Fitting a nanobody to SdhE

A surface that mixes oily side chains with charged ones poses a chemical problem: a binder must shield the first kind from water without leaving the second buried and unpartnered. The site considered here on the FAD assembly factor SdhE is such a surface, made of helices and neighboring loops.

The target sequence is MSMTDKTESSGAVSDPSPASRAPSRLRWRCRRGMRELDVLLERYLQERYPSAAAAEQQAFEALLDLPDPQLFAYLMRRESPADPEWIHVIDKLTNVDH

The binder is a nanobody of 123 residues, which starts as ELQLVESGGGLVQAGGSLTVSCAASGFTLRDYSMGWSRQAPGKERELVAAIRNRGRTNYADTVKGRFTISRDNAKNTLYLQMNSLKPEDTAMYYCAATLPITTTLDTSYWFYWGQGTQVTVSG

The predicted pose of the binder on its target:
């Protein structure tokens, strides 16, 4: 069982709305302590994530589970993931023109 | 450690030309998108030119046709050639770097910044 509810012990924060909880939880996961990552991840979360399709949202969340060196290697295009949805999110994170 | 050092700023008369340079150390310029931004007193910083790691460029409308961004990967140096200068071009000019393959002019995507070089255009 995921204990994401632990972070909601601060009273009425147990709002069931996905939008109000998802940005708050994801914002914490976007804070990596590395300027390049923090800026790109937080900007995507604010500007793209709310309107992204579910598959894109799930890919973004999966990318947040990566260690910082691996995520950075993808953003620098030093490595490429196999998953097309991950590639799509990386393109959006770096504002790539297609 | 990544460092960007600008040079070549100065005083120039309206209608004149000036080239500013940016020397990069601690990273290979070829692997990044590079850009020039400027900040005039009391104004927000704005990117005026960007060049991605494979040569595509993007320019702000206010400088298009007058400014040319270029780079010399062998010298690890970025350039901005500024022609037909106007007093409105007076600003501190900063070299910037970001992740490859973008030419966005949105400053929030740019992470490495130099100390700047002053360009003053007198009318």
């Amino acid at each position: 069982m995921s204990m994401t509810d632990k972070t909601e012990s601060s009273g009425a924060v147990s709002d069931p709305s996905p939008a109000s909880r998802a940005p708050s939880r994801l914002r914490w996961r976007c804070r990596r302590g590395m300027r390049e990552l923090d800026v790109l991840l937080e900007r995507y979360l604010q500007e793209r994530y709310p309107s992204a399709a579910a598959a894109e949202q799930q890919a973004f969340e999966a990318l947040l589970d990566l260690p910082d060196p691996q995520l950075f290697a993808y953003l620098m295009r030093r490595e490429s993931p196999a998953d097309p949805e991950w590639i799509h999110v990386i393109d959006k994170l770096t504002n790539v023109d297609h | 450690e990544l460092q960007l050092v600008e040079s070549g700023g100065g005083l120039v008369q309206a209608g004149g030309s000036l080239t500013v340079s940016c020397a990069a150390s601690g990273f290979t310029l070829r692997d990044y998108s590079m850009g020039w931004s400027r900040q005039a007193p009391g104004k927000e910083r704005e990117l005026v030119a960007a060049i991605r790691n494979r040569g595509r460029t993007n320019y702000a409308d206010t400088v298009k046709g007058r400014f040319t961004i270029s780079r010399d990967n062998a010298k690890n140096t970025l350039y901005l050639q500024m022609n037909s200068l106007k007093p409105e071009d007076t600003a501190m000019y900063y070299c910037a770097a970001t992740l490859p393959i973008t030419t966005t002019l949105d400053t929030s995507y740019w992470f490495y910044w130099g100390q700047g070089t002053q360009v003053t255009v007198s009318g």

Every structure and outcome below comes from computation, and none has been measured. Numbering runs sequentially along each chain and follows no antibody convention. Each step mutates the parent, meaning the best design so far, in the binding loops CDR1, CDR2 or CDR3. Mutated residues always belong to the binder.

Problem 1. The starting design has no reliably modelled position on SdhE, so its contacts are unknown. Does S108→T + Y109→E + Y112→W in CDR3 disrupt its predicted association with the target?

Solution. Yes, predicted association is disrupted, and the parent stays. The variant cannot be placed reliably either, and the loss cannot be assigned to any one mutation.

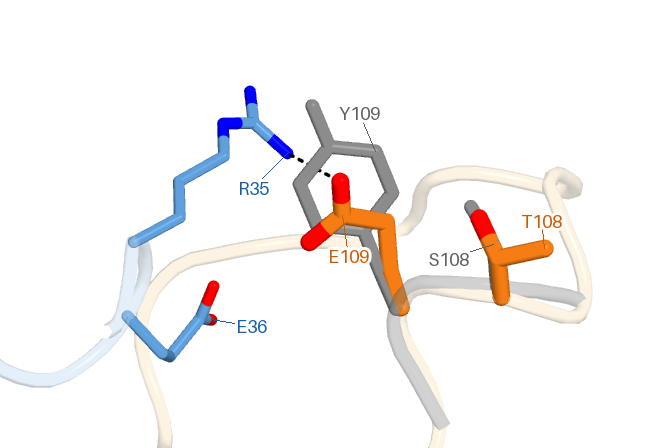
Y109→E + S108→T near target R35 and E36, with the parent laid onto the new pose, old side chains in gray, new ones in orange and target residues in blue. In every panel, a dashed line is a polar contact in that particular model; the text goes by what most predictions agree on, which may be fewer bonds.

Problem 2. L99 in CDR3 has no established partner. What consequence does the shortening L99→V have for predicted binding?

Solution. Essentially none, so leucine stays. The binder's placement remains uncertain, leaving no contacts to interpret.

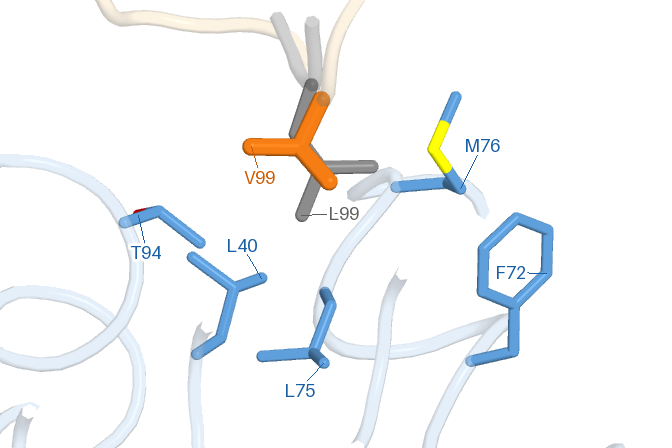
L99→V with target L40, F72, L75, M76 and T94.

Problem 3. The contacts of Y112 in CDR3 are likewise unknown. Does Y112→L give better predicted affinity than the parent has?

Solution. No, predicted affinity is poorer. No dependable pose emerges, but the result suggests that a hydrophobic side chain alone cannot replace this tyrosine.

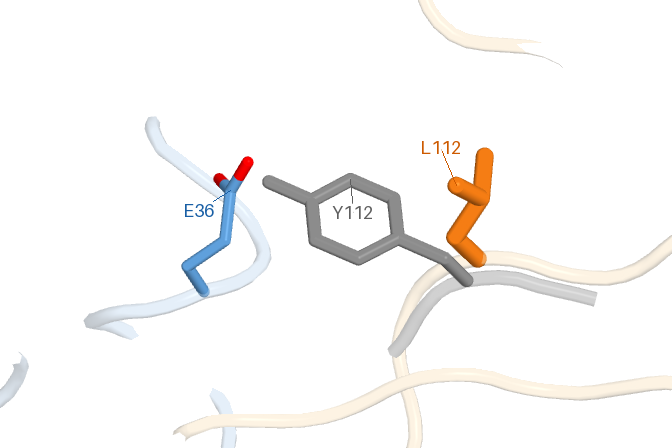
Y112→L with target E36.

Problem 4. Y112→D replaces the same ring with a short acid. Does it weaken or strengthen the modelled grip?

Solution. It weakens the modelled grip. The pose is still unresolved, so contacts cannot say why.

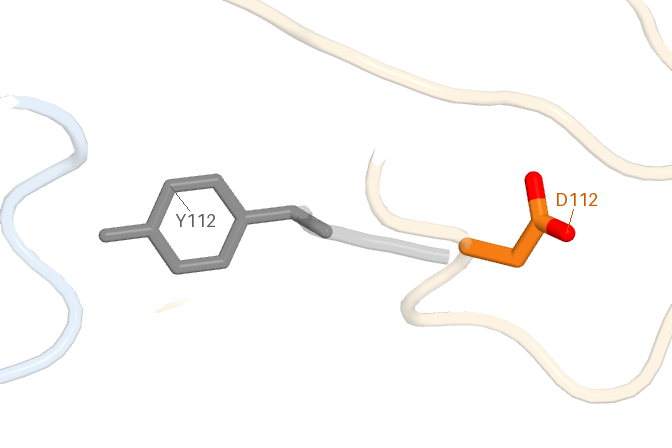
Y112→D, with the parent laid onto the new pose and no target residue near enough to draw.

Problem 5. L99→M puts a longer, flexible side chain at a CDR3 position with no known partners. Does it disrupt predicted association?

Solution. No, predicted association is about the same, and the parent stays. M99 does rest against target L40 and T94, a reminder that a plausible contact need not make a design better.

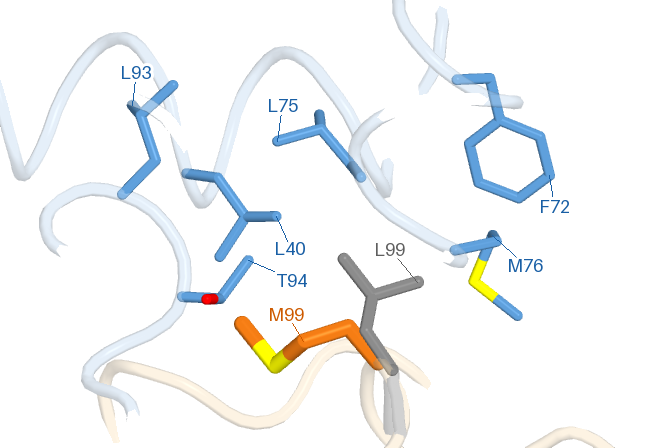
L99→M with target L40, F72, L75, M76, L93 and T94.

Problem 6. T28 lies in CDR1, with no assignable contact. What consequence does T28→P have for computed binding?

Solution. Computed binding is essentially unchanged, and threonine stays. Proline restricts the backbone, but the binder's position remains unsettled.

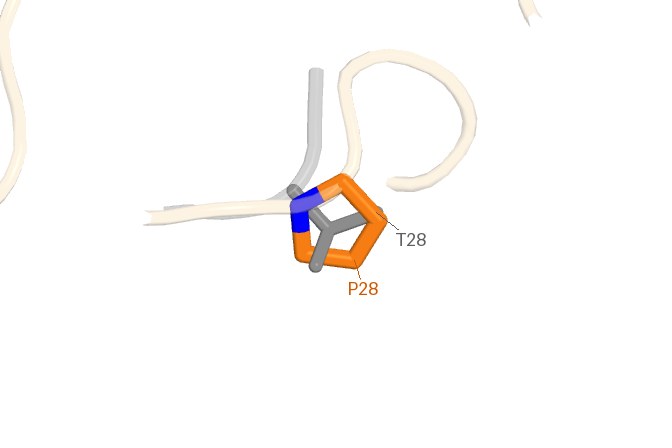
T28→P, with no target residue near enough to draw.

Problem 7. I101→W + T103→R + F111→D alters size and charge at three CDR3 positions whose partners are unknown. Does it give better predicted affinity than the parent has?

Solution. No, predicted affinity is poorer. Without a trustworthy pose, the added bulk, the new charges and the lost phenyl ring are all possible causes.

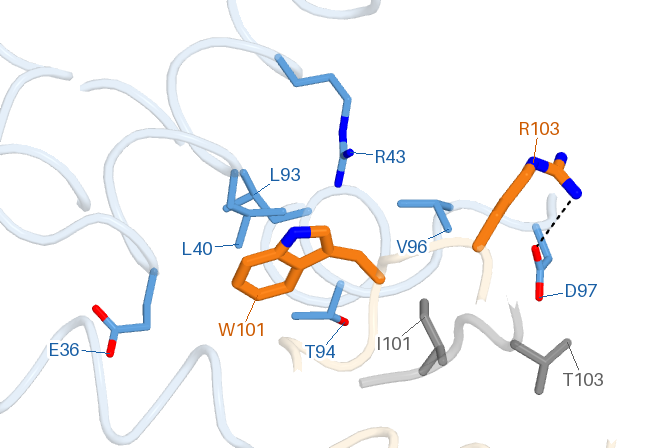
I101→W + T103→R with target E36, L40, R43, L93, T94, V96 and D97, the parent laid onto the new pose.

Problem 8. P100→G + S108→D + Y109→H also changes CDR3 residues without defined contacts. Does it weaken or strengthen the modelled grip?

Solution. It weakens the modelled grip, and placement is still doubtful. Trading proline for glycine may loosen the loop, though this step cannot separate that effect from the other two.

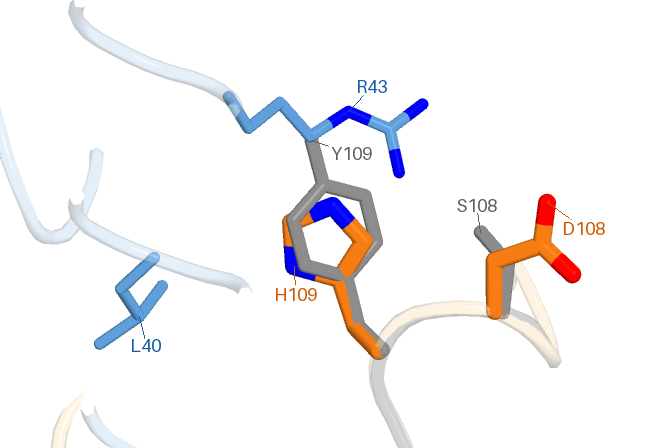
Y109→H + S108→D with target L40 and R43, the parent laid onto the new pose.

Problem 9. T102 in CDR3 has no known partner. Does T102→V, which swaps a hydroxyl for a methyl, disrupt predicted association?

Solution. No, predicted association is largely unaffected. V102 lies against target T94 without evident benefit, so threonine stays.

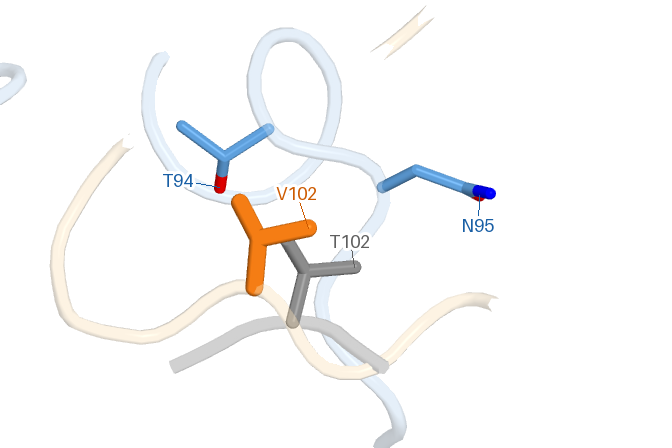
T102→V with target T94 and N95.

Problem 10. Y112→N puts a neutral amide in place of the CDR3 tyrosine, whose contacts remain undefined. What consequence does it have for predicted binding?

Solution. Predicted binding becomes weaker, again with no reliable pose. Since leucine, aspartate and asparagine each fall short, tyrosine's large ring, its hydroxyl or both probably matter.

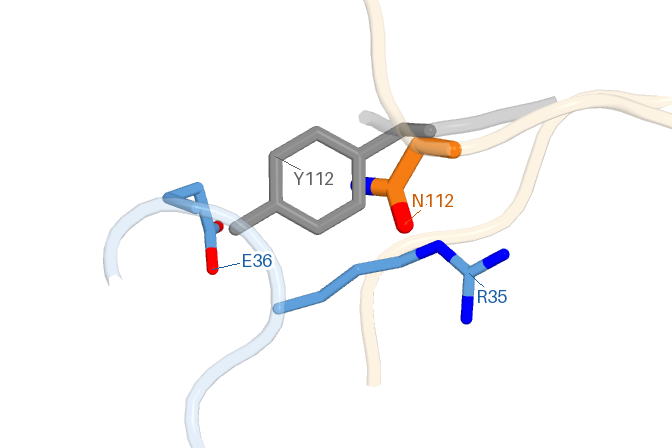
Y112→N with target R35 and E36, the parent laid onto the new pose.

Problem 11. The parent is still the starting design, in which I101 of CDR3 has no assignable contacts. Does I101→L give better predicted affinity?

Solution. Yes, predicted affinity is better, and this variant becomes the parent. The binder now has a defined position: L101 nestles against target R77 and V96, and its backbone hydrogen-bonds to the backbone of target D97. Leucine branches farther from the main chain than isoleucine does, which may let both interactions fit.

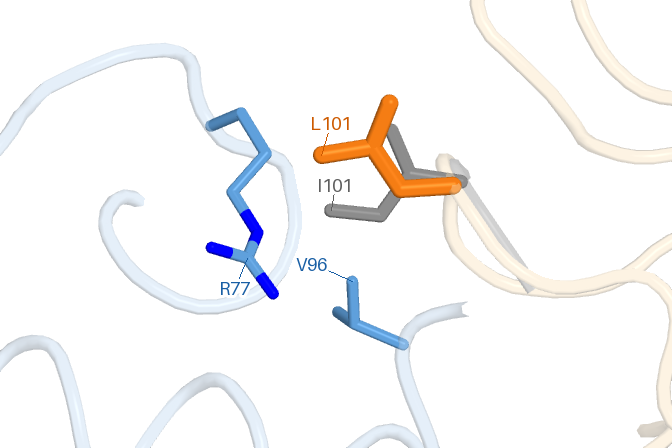
I101→L with target R77 and V96.

Problem 12. In this parent, S108 of CDR3 hydrogen-bonds to target R43. Does S108→N weaken or strengthen the modelled grip?

Solution. Neither; the modelled grip is essentially unchanged, and serine stays. N108 loses that bond and only grazes target V39. Elsewhere, binder L99 gains contact with target L40, while binder T102 meets target V96 and hydrogen-bonds to D97. In exchange, binder R56 loses its packing against target D97, and binder L101 loses its V96 contact and backbone bond. The gains and losses appear to cancel.

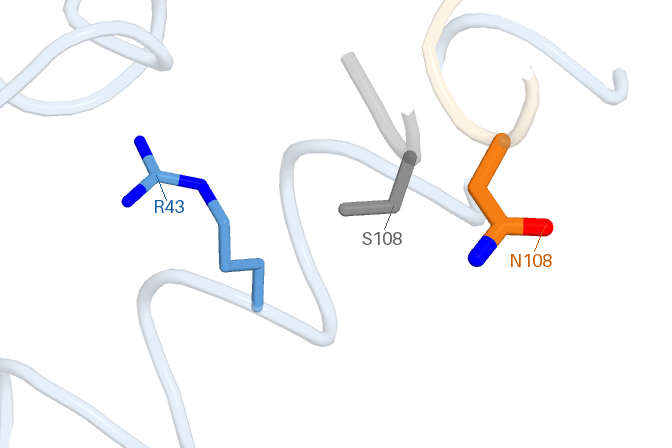
S108→N with target R43.

Problem 13. R54 in CDR2 makes no lasting contact with SdhE. Does the charge reversal R54→E disrupt predicted association?

Solution. No, predicted association is promoted, and E54 joins L101 in the parent. E54 has no steady target partner either, but binder R52 now lies against target D97 and forms a salt bridge with it, and binder L99 reaches target L75. The benefit seems indirect: less positive charge in this arginine-rich loop may help R52 settle beside the acid.

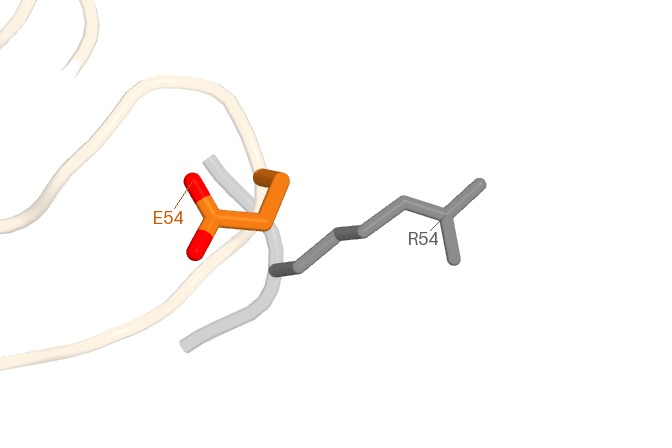
R54→E, with no target residue near enough to draw.

Problem 14. In CDR3, L99 touches target F72, L75, M76 and T94; S108 hydrogen-bonds to target R43; and Y109 lies against target L40, R43, T94 and N95. What consequence does L99→V + S108→N + Y109→R have for predicted binding?

Solution. Predicted binding becomes much stronger, and all three mutations enter the parent. V99 exchanges target F72 for L40 while keeping L75, M76 and T94, and N108 leans on target R43. R109 still touches target R43 and N95, and adds a salt bridge to E47 and hydrogen bonds to the backbone of K92 and L93. Binder T104 and F111 also gain contacts, with target N95 and R35 respectively.

Arginine suits an acid and the backbone carbonyls at a helix end, which may outweigh the repulsion from nearby target R43. Still, this step alone cannot divide the credit among the mutations.

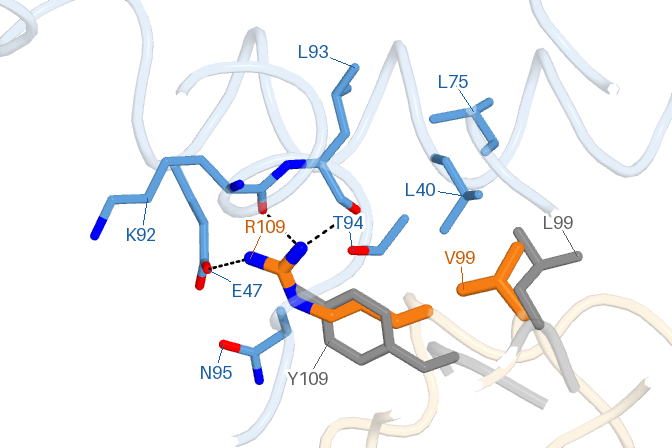
Y109→R + L99→V with target L40, E47, L75, K92, L93, T94 and N95.

Problem 15. F111 in CDR3 covers target R35, E36, V39 and L40, and its backbone hydrogen-bonds to R35. Does F111→L give better predicted affinity than the parent has?

Solution. No, predicted affinity is far poorer. Leucine keeps the hydrogen bond and the other neighbors but no longer lies against target R35. A broad, flat ring probably covers this helical surface better than a smaller, branched side chain can.

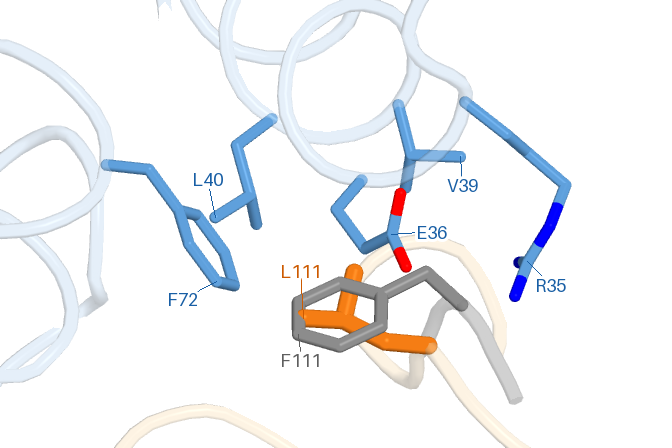
F111→L with target R35, E36, V39, L40 and F72.

Problem 16. T98, near the base of CDR3, only brushes target L40. Does T98→A weaken or strengthen the modelled grip?

Solution. It greatly weakens the modelled grip, and the binder can no longer be placed reliably. So slight a contact does not explain the loss. Threonine may instead support the shape of the loop.

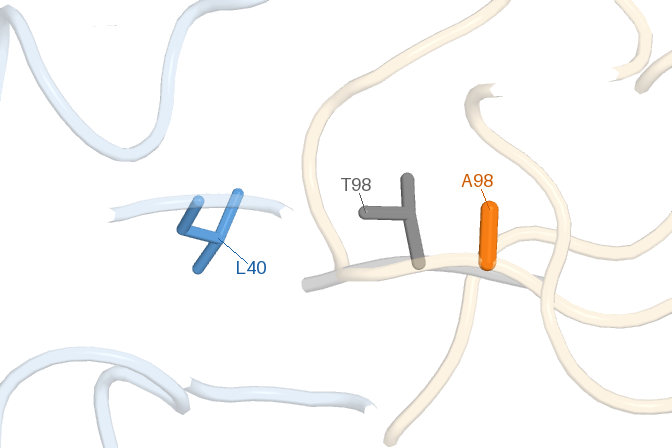
T98→A with target L40.

Problem 17. V99 in CDR3 sits among target L40, L75, M76 and T94. Does the reversion V99→L disrupt predicted association?

Solution. Yes, predicted association is severely disrupted, so valine stays. L99 touches only target F72 and M76, and binder T104, N108 and F111 lose their packing against target N95, R43 and R35 respectively. The longer side chain may unseat the loop. This isolates a contribution from valine, but the two residues fare about equally in step 2, so its advantage apparently depends on the other mutations now present.

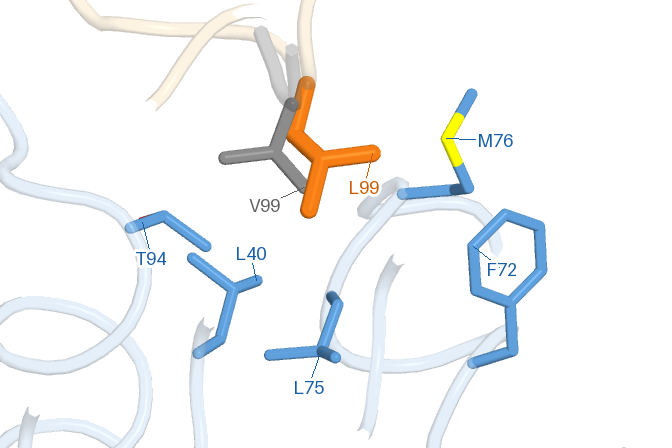
V99→L with target L40, F72, L75, M76 and T94.

Problem 18. R56 in CDR2 forms a salt bridge with target D97 and hydrogen-bonds to the backbone of target H98. In CDR3, L101 touches target R77 and V96 and shares a backbone bond with D97, while N108 rests on target R43. What consequence does R56→S + L101→G + N108→S have for predicted binding?

Solution. Predicted binding becomes much weaker, and the parent stays. The variant has no dependable pose. Each mutation trims a contacting side chain, which plausibly removes several supports at once, but their separate costs are unknown.

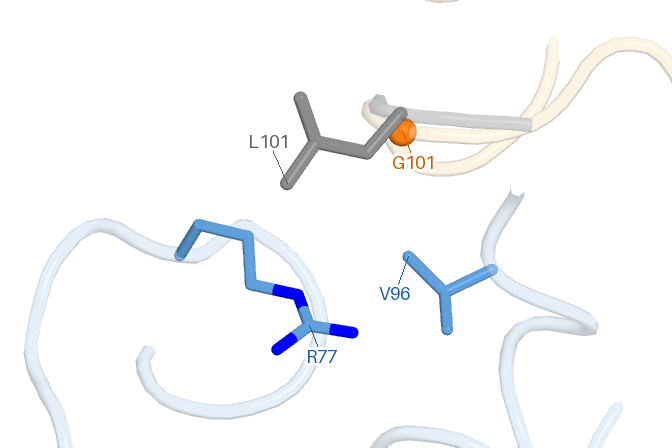
L101→G with target R77 and V96, the variant laid onto the parent's pose.

The best design is the one from step 14, carrying R54→E + L99→V + I101→L + S108→N + Y109→R. It is predicted to bind far better than the start, and its interface is modelled with confidence.

Its sequence is ELQLVESGGGLVQAGGSLTVSCAASGFTLRDYSMGWSRQAPGKERELVAAIRNEGRTNYADTVKGRFTISRDNAKNTLYLQMNSLKPEDTAMYYCAATVPLTTTLDTNRWFYWGQGTQVTVSG

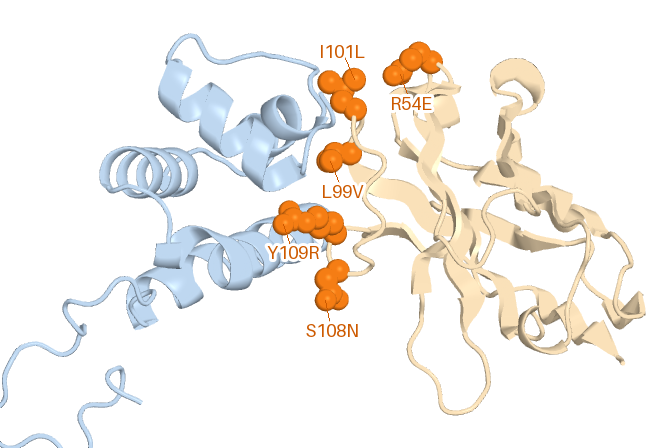
The whole final complex, with SdhE in pale blue, the nanobody in pale orange and the side chains that differ from the start as orange spheres.

Against SdhE, the predictions favor an interface carried mainly by CDR3, with hydrophobic side chains of particular shapes. These are a compact valine at 99 among target L40, L75, M76 and T94, a leucine at 101 against target R77 and V96, and a phenylalanine at 111 across target R35, E36, V39 and L40. Binder Y32 and P100 add cover over target M76, and binder Y112 both touches and hydrogen-bonds to target E36.

Around these, the favored design gives polar groups partners. Binder R109, introduced along with N108, reaches target E47 and the backbone of K92 and L93, while binder D106 pairs with target R43. Binder R52, R56 and T103 converge on target D97, and binder T102 and T104 hydrogen-bond to target N95. Glutamate is preferred to arginine at binder position 54, despite making no steady contact.

The predictions argue against leucine at binder positions 99 or 111 once this interface has formed, against smaller nonaromatic residues at 112, and against trimming 56, 101 and 108 together. They also favor threonine over alanine at 98, so a residue that hardly meets the target should not be assumed free to change.